# Editing an antibody Fv against a SAP domain-containing protein

The starting design is an antibody Fv with no well-defined modelled position on its target, a SAP domain-containing protein from Negativicutes. Every structure and binding outcome here comes from computational prediction, not measurement.

Target, possibly a single domain: MIIKEIRKFANEKGIVLPKKATKEVLIHTIQVAEGNNSCYATKKICYDHSCLWHEDCRKTFKNKKSHE

Starting design: VH: QVQLQQSGGGLVQPGGSMKIFCAASGFSSSIKFMDWVRQSPEKGLEWVAEIEKDGDDIETYYAESVKGRFTITRDDSKSRMSLQMNSLRAEDTGIYYCSGDEDDPQYWGQGTTVTVSS VL: DIQLTQTPLSLPVSLGDQASISCRSSQSIFSYYGENYLHWYLQKPGQSPKLLIYKNIFLASGVPDRFSGSGSGTDFTLKISSVEAEDLGVYFCSQFNDTETFGGGTKLEIK

Here is the predicted structure of the unmutated complex.
Amino acid sequence: MIIKEIRKFANEKGIVLPKKATKEVLIHTIQVAEGNNSCYATKKICYDHSCLWHEDCRKTFKNKKSHE
Amino acid sequence: QVQLQQSGGGLVQPGGSMKIFCAASGFSSSIKFMDWVRQSPEKGLEWVAEIEKDGDDIETYYAESVKGRFTITRDDSKSRMSLQMNSLRAEDTGIYYCSGDEDDPQYWGQGTTVTVSS
Amino acid sequence: DIQLTQTPLSLPVSLGDQASISCRSSQSIFSYYGENYLHWYLQKPGQSPKLLIYKNIFLASGVPDRFSGSGSGTDFTLKISSVEAEDLGVYFCSQFNDTETFGGGTKLEIK
């Protein structure tokens, strides 16, 4: 899911997002605003394939660990 | 080290058009956010437009005061950002700065003066 | 839009003085695990703004530790523990909740 789509999703739900923020910050803000766990890109393995962020979550997690 | 060098600007009549440029030196293709910010005695610093890179995707944002009149573009093959300004008004007069990225490091150009006057 | 109000507009100092500059917002500034989305800039005469402090508390590279930022919510403060000649100029706060806005500036100048 690209940043344009993330911002559109938040706007349709009345969720205010910051400018100049990483995808992780944007998605965590949405997760918290919807009353969910802010788990995006914090776990090596996730079994929730119904999660809107599932594919991006795994990609972002790998990129974070490769820079540590 | 990335440095931003601005060009263009000058005097233009109301209703006229002008294009200003911001060229990056060094390895600028990794810059995710590039912005135009203008400064005038009456309004101080005012954000104008932003171009955001998300992989191969480009997203643009505009201040309400310039929507439909200004167009921000980015050409990574030339390491250059530009701002096309149409239907210029007296209130668009100011020093226009380009900037890159959001945190440390953050890059700023030297400023370009745009004067909209009869 | 979120309005940022800086006080004072002008702050005359002697070299070596402590200086304190306030930035107050019309709405709470976005916060992410204690990181407030508010920046401080210094603009010297004839120059572009330069990032001084990002996300309220982090010093940009090359900025000496006599500078510090504090605050949360709607009230933010920039402090200079001992003013040096190179610190003179105009200080701006900025925020980027959903739009980017700047404070009106505070001129730090010699008495």
């Amino acid at each position: 899911m690209i940043i344009k789509e993330i911002r559109k999703f938040a706007n349709e739900k009345g969720i205010v997002l910051p400018k100049k923020a990483t995808k992780e910050v944007l998605i965590h803000t949405i997760q918290v605003a919807e009353g969910n766990n802010s788990c995006y890109a914090t776990k090596k393995i996730c079994y929730d394939h119904s999660c809107l962020w599932h594919e991006d979550c795994r990609k972002t997690f790998k990129n974070k660990k490769s820079h540590e | 080290q990335v440095q931003l060098q601005q060009s263009g600007g000058g005097l233009v009549q109301p209703g006229g058009s002008m294009k200003i440029f911001c060229a990056a030196s060094g390895f600028s293709s990794s810059i995710k956010f590039m912005d135009w910010v203008r400064q005038s005695p009456e309004k101080g610093l005012e954000w104008v437009a932003e171009i955001e890179k998300d992989g191969d995707d480009i997203e643009t944002y505009y201040a309400e005061s310039v929507k439909g009149r200004f167009t921000i573009t980015r050409d990574d093959s030339k390491s250059r950002m530009s701002l096309q300004m149409n239907s210029l008004r007296a209130e668009d007069t100011g020093i226009y700065y380009c900037s890159g990225d959001e945190d440390d490091p953050q890059y700023w150009g030297q400023g370009t003066t745009v004067t909209v006057s009869s | 839009d979120i309005q940022l109000t800086q006080t004072p507009l002008s702050l005359p100092v002697s070299l070596g003085d402590q200086a304190s500059i306030s930035c107050r917002s019309s709405q709470s500034i976005f916060s992410y695990y204690g990181e407030n989305y508010l920046h401080w800039y210094l603009q010297k005469p004839g120059q572009s703004p330069k990032l001084l402090i990002y996300k309220n508390i982090f010093l940009a590279s090359g900025v000496p530790d006599r500078f510090s930022g504090s605050g949360s919510g709607t009230d933010f403060t920039l402090k200079i523990s001992s003013v040096e000649a190179e610190d003179l100029g105009v200080y701006f706060c900025s925020q980027f909740n959903d739009t980017e806005t700047f404070g009106g500036g505070t001129k730090l100048e010699i008495k």

Numbering is sequential along each chain. Binder residues are labelled heavy or light. Each mutant is built from, and compared with, the parent sequence, meaning the best design so far.

## Heavy E52S, light Y32N and F96L

These edits remove a charge in CDR-H2 and aromatic rings in CDR-L1 and CDR-L3, none with established contacts. Built from the parent sequence, the mutant is the weaker predicted binder. Its placement stays uncertain, leaving the cause open.

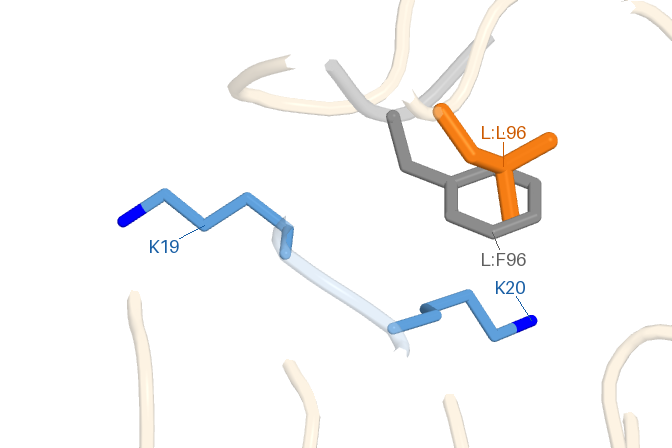
Light F96L near target K19 and K20, with the old side chain gray, the new orange and target residues blue. Dashes in these pictures mark polar contacts in a single prediction; the text counts only contacts that most of the models share.

## Heavy D54W, light F30L and F96L

CDR-H2 gains a bulky ring, while CDR-L1 and CDR-L3 each lose one. What this does is reduce predicted binding. No dependable contacts emerge to explain why.

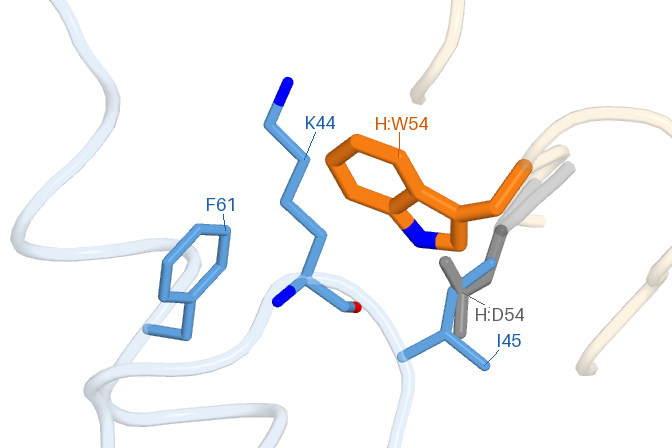
Heavy D54W near target K44, I45 and F61, with the old binder overlaid on the new pose.

## Heavy E52D and D57L, light Y37D

One CDR-H2 acid shortens, another turns hydrophobic, and a CDR-L1 tyrosine becomes acidic. Carrying these edits, the modelled complex appears less stable than the parent's. The Fv still has no settled position.

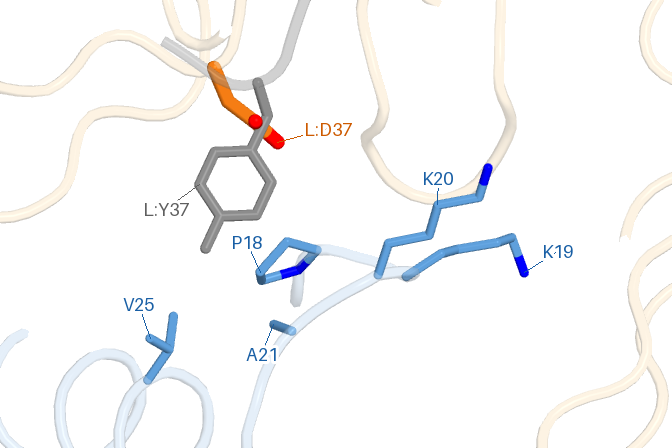
Light Y37D near target P18, K19, K20, A21 and V25.

## Heavy E52L, light Y32V and E100R

Aliphatic side chains enter CDR-H2 and CDR-L1, and a CDR-L3 charge reverses. This mutant is predicted to be the weaker binder. Its pose is too uncertain to interpret.

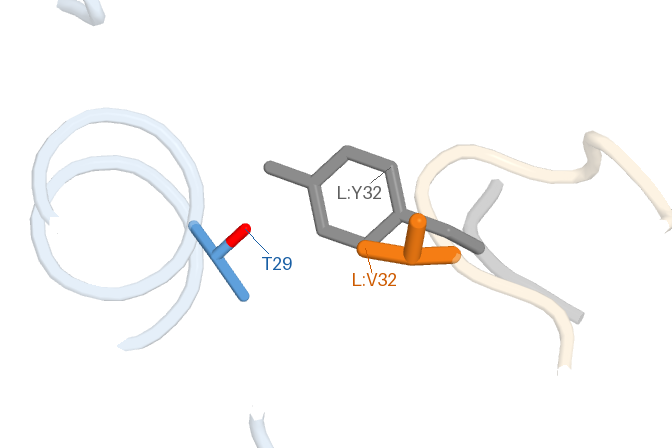
Light Y32V near target T29, with the old binder overlaid on the new pose.

## Heavy E102Q, light Y37D and F96Q

A CDR-H3 acid is neutralized and two light-chain aromatics give way to polar residues. The effect is to reduce computed binding, again without reliable contacts to suggest a reason.

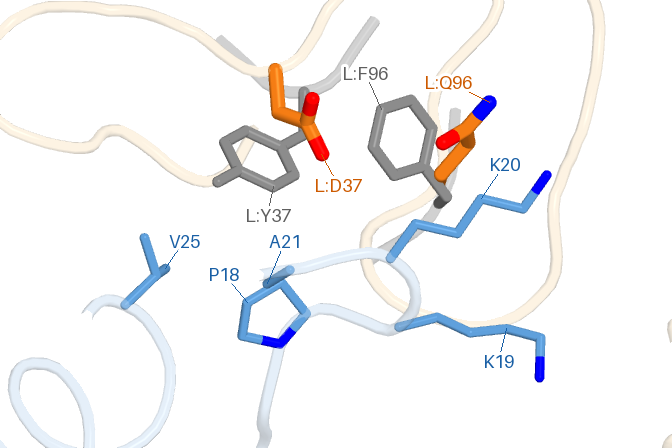
Light F96Q and Y37D near target P18 through A21 and V25.

## Heavy S30T, light N97L and D98G

CDR-H1 gains a methyl group, and a polar CDR-L3 pair becomes leucine and glycine. With these edits, the modelled complex appears about as stable as the parent's. Placement remains unresolved, and the edits are not kept.

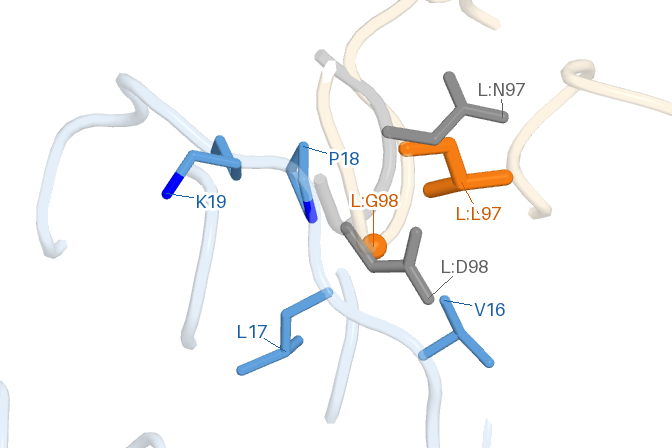
Light N97L and D98G near target V16 through K19.

## Heavy F33Y, light N97Y and D98G

CDR-H1 gains a hydroxyl, and the same CDR-L3 pair becomes tyrosine and glycine. The mutant is the stronger predicted binder and becomes the parent sequence.

A defined pose now appears on a target loop. Heavy Y33 rests against target K20 and hydrogen-bonds to the A21 backbone. Light Y97 covers target V16, L17 and P18, while light G98 forms a backbone-to-backbone hydrogen bond with target L17. Glycine may let the backbones approach, but it also appeared in the previous mutant, so one or both tyrosines probably contribute.

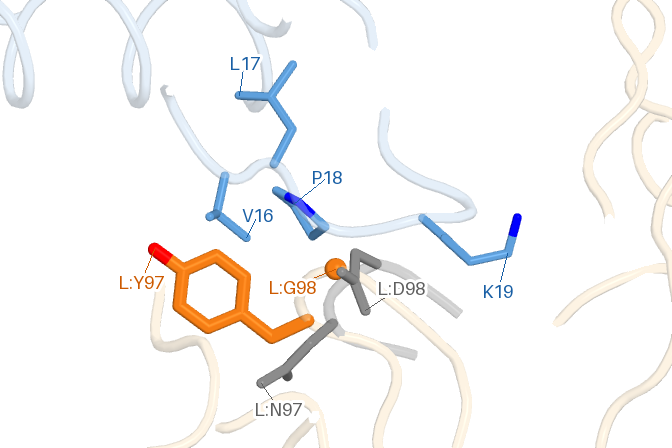
Light N97Y and D98G near target V16 through K19.

## Light I29V, N36A and Y97L

Light Y97 lies against target V16, L17 and P18; light I29 and N36 in CDR-L1 have no consistent contacts. What these edits do is sharply reduce predicted binding. The defined pose disappears, possibly because leucine cannot replace the ring's broad surface.

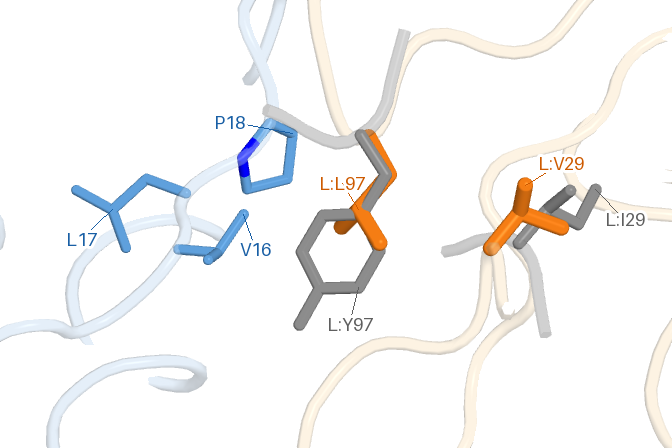
Light Y97L and I29V, with target V16, L17 and P18.

## Heavy E52S and D101H, light Y97I

Heavy E52 forms a salt bridge with target R7, heavy D101 has no regular partner, and light Y97 covers the hydrophobic loop segment. Carrying these edits, the modelled complex appears far less stable and loses its defined pose. The missing tyrosine is again a suspect, though its effect is not isolated.

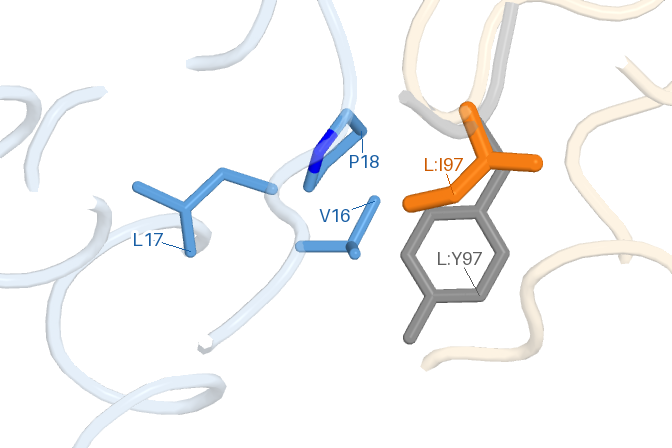
Light Y97I near target V16, L17 and P18.

## Light Y32F, Y97N and E100D

Light Y32 touches target V25 and hydrogen-bonds to H28, light Y97 covers target V16 through P18, and light E100 pairs with target K20. The mutant is by far the weaker predicted binder. Its placement becomes uncertain, plausibly through the combined loss of a hydroxyl, a ring and side-chain reach.

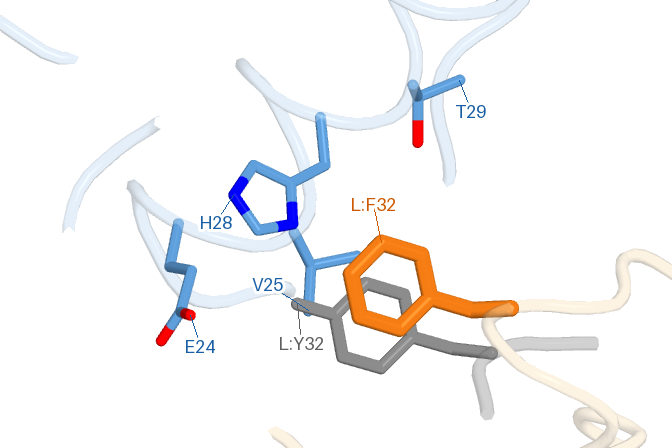
Light Y32F near target E24, V25, H28 and T29.

## Heavy D54K, E59D and E102F

Heavy D54 hydrogen-bonds to the target I3 backbone, while heavy E59 and E102 lean on target K4 and K20, respectively. The edits greatly reduce computed binding, and no clear pose survives. Removing acids and adding lysine probably suits this positively charged surface poorly.

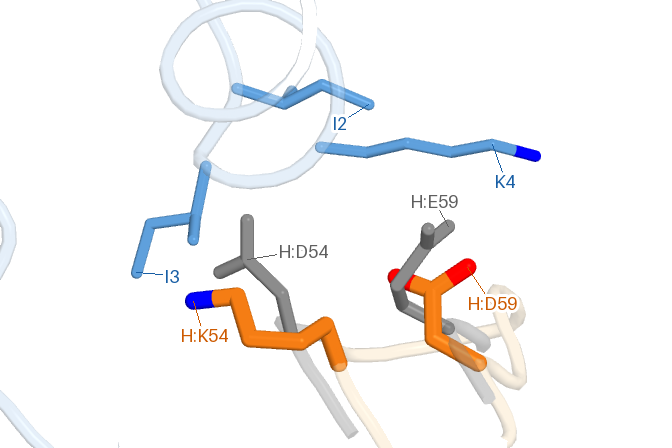
Heavy D54K and E59D near target I2, I3 and K4.

## Light S31E, F58N and E100I

Light E100 forms a salt bridge with target K20; light S31 (CDR-L1) and F58 (CDR-L2) make no lasting contact. With these edits, the modelled complex appears more stable, and all three are kept.

Light I100 lies against target K19, heavy D101 takes up a salt bridge with target K20, and light Y37 meets target P18. Heavy E50 loses its bridge to target K19, light F96 its packing there, and heavy E102 its contact with target K20. Isoleucine may suit one lysine's hydrocarbon stem while the heavy chain balances the other's charge.

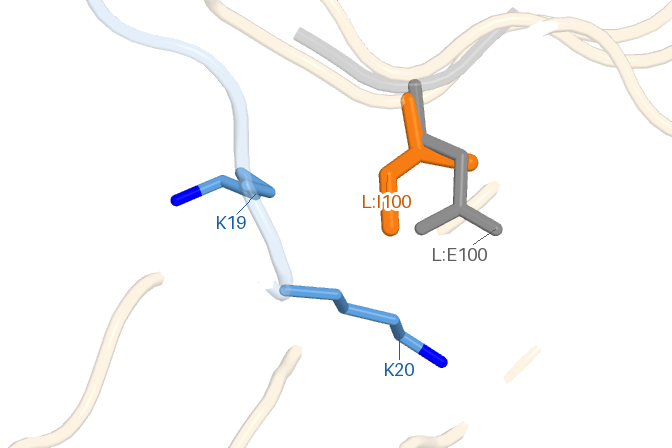
Light E100I near target K19 and K20.

## Heavy I31F, light Y33N and F96L

Heavy I31 in CDR-H1 has no regular partner, and light Y33 grazes target H28 and S38. Light F96 touches target K20 and shares a backbone hydrogen bond with K19. The mutant is predicted to bind neither more strongly nor more weakly, so the parent sequence stays.

Light L96 retains those contacts and adds packing against target K19, to which light G98 now hydrogen-bonds. Light N33 disengages and light Y37 leaves target P18, perhaps cancelling the gains.

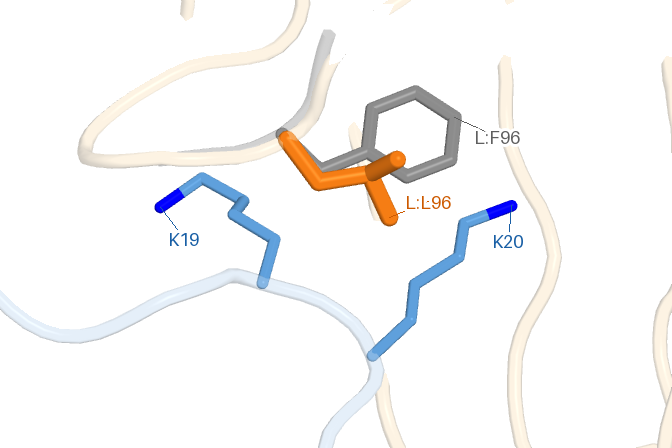
Light F96L near target K19 and K20.

## Heavy D103G and P105D, light F96L

Light F96, beside target K19 and K20, now changes along with two CDR-H3 residues lacking steady contacts. What this does is boost predicted binding, and the mutant becomes the parent sequence.

Light L96 and G98 make the same gains at target K19. Heavy D101 adds packing against target K20, while heavy E52 loses its bridge to target R7. Earlier mutants containing light F96L brought no improvement, so the CDR-H3 edits may help by repositioning heavy D101.

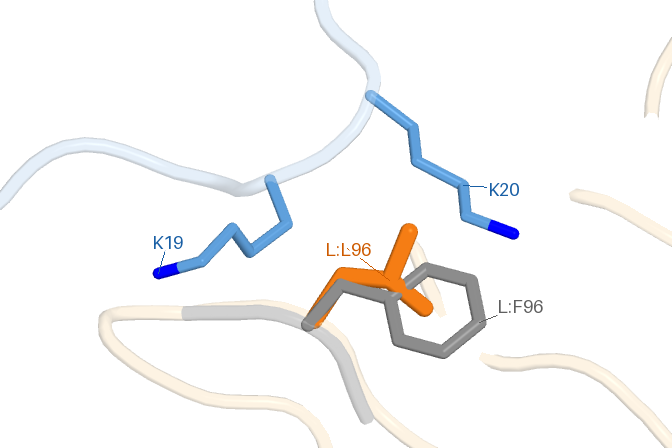
Light F96L beside target K19 and K20.

## Light Y32P, L96N and I100L

Light Y32 meets target V25 and H28, light L96 contacts target K19 and K20, and light I100 touches target K19. Carrying these edits, the modelled complex appears much less stable and has no reliable pose. Proline may distort CDR-L1, and asparagine offers the lysine stems little hydrophobic surface.

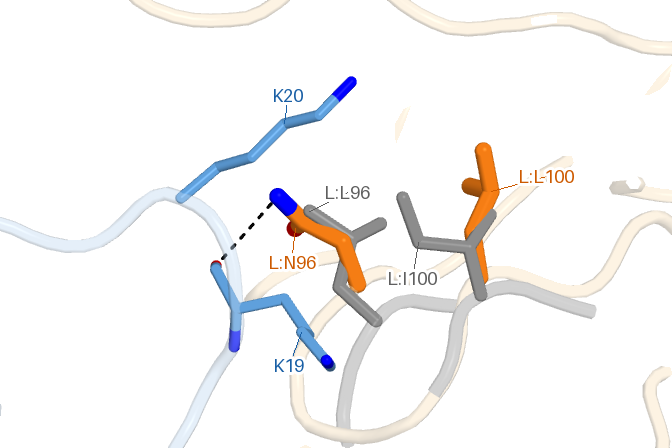
Light L96N and I100L near target K19 and K20.

## Light Y32F, Y97R and I100S

Light Y32 hydrogen-bonds to target H28, light Y97 covers target V16 and L17, and light I100 touches target K19. The mutant is the weaker predicted binder.

Light F32 keeps its packing but loses the hydrogen bond, and light R97 only brushes the loop. Light S100 still touches target K19, which regains heavy E50 but loses heavy Y61 and light G98. Looser packing and lost hydrogen bonds likely outweigh the recovered salt bridge.

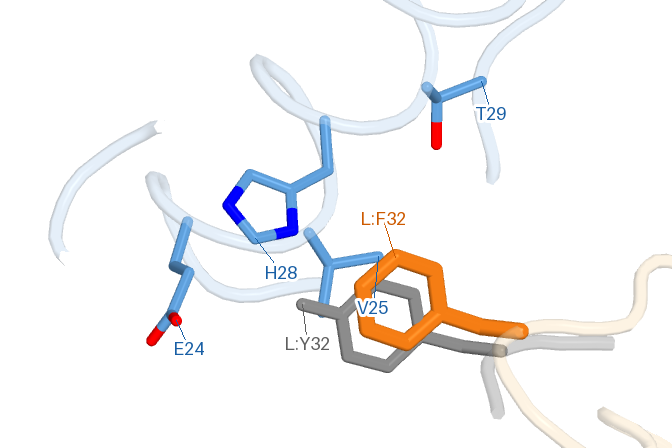
Light Y32F near target E24, V25, H28 and T29.

## Heavy I58F, light I29V and L38F

These CDR-H2 and CDR-L1 positions have no persistent target contacts. The edits boost computed binding and are kept. The new side chains also stay off the target, but light Y37 gains contact with target A21. Indirect loop shaping is possible, though the contacts explain little.

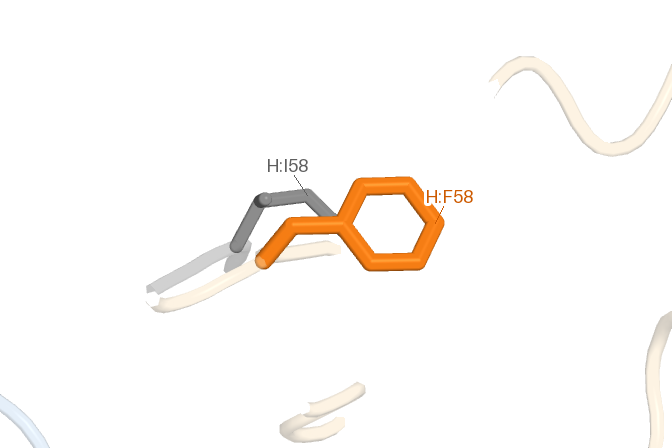
Heavy I58F, with no target residue close enough to draw.

## What the target wants

The best design carries heavy F33Y, I58F, D103G and P105D, plus light I29V, S31E, L38F, F58N, F96L, N97Y, D98G and E100I. It is predicted to bind far better than the start, with moderate confidence in its interface.

Final design: VH: QVQLQQSGGGLVQPGGSMKIFCAASGFSSSIKYMDWVRQSPEKGLEWVAEIEKDGDDFETYYAESVKGRFTITRDDSKSRMSLQMNSLRAEDTGIYYCSGDEGDDQYWGQGTTVTVSS VL: DIQLTQTPLSLPVSLGDQASISCRSSQSVFEYYGENYFHWYLQKPGQSPKLLIYKNINLASGVPDRFSGSGSGTDFTLKISSVEAEDLGVYFCSQLYGTITFGGGTKLEIK

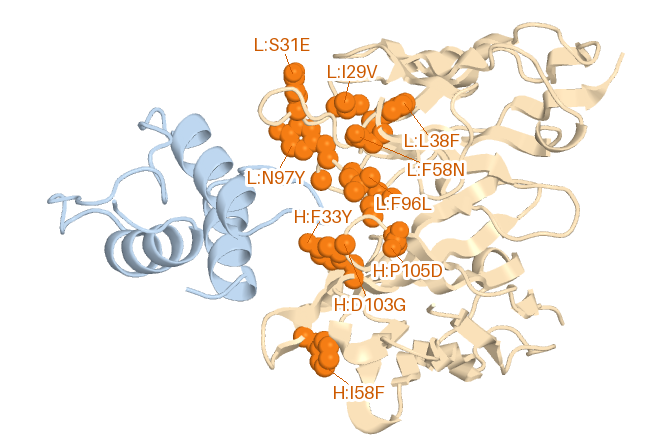
The final complex, with the target pale blue, the binder pale orange and changed side chains as orange spheres.

The predictions favor gripping the target's V16 to A21 loop, with tyrosine at light 97 over its hydrophobic segment and light L96 and G98 bonding to its backbone. Target K19 suits nonpolar packing from light L96 and I100 and heavy W47 and Y61. Target K20 suits the heavy Y33 ring and acids at heavy 35, 50 and 101.

On the flanks, the models favor aromatics at light 30 and 32 against the target helix around V25, with a hydroxyl for H28. Heavy D54, E59 and Y61 meet target I3, K4 and R7, respectively.

The predictions argue against replacing light Y97 or Y32, making light 96 polar, or adding positive charge at heavy 54. Because every mutant combines edits, each single-position preference remains an inference.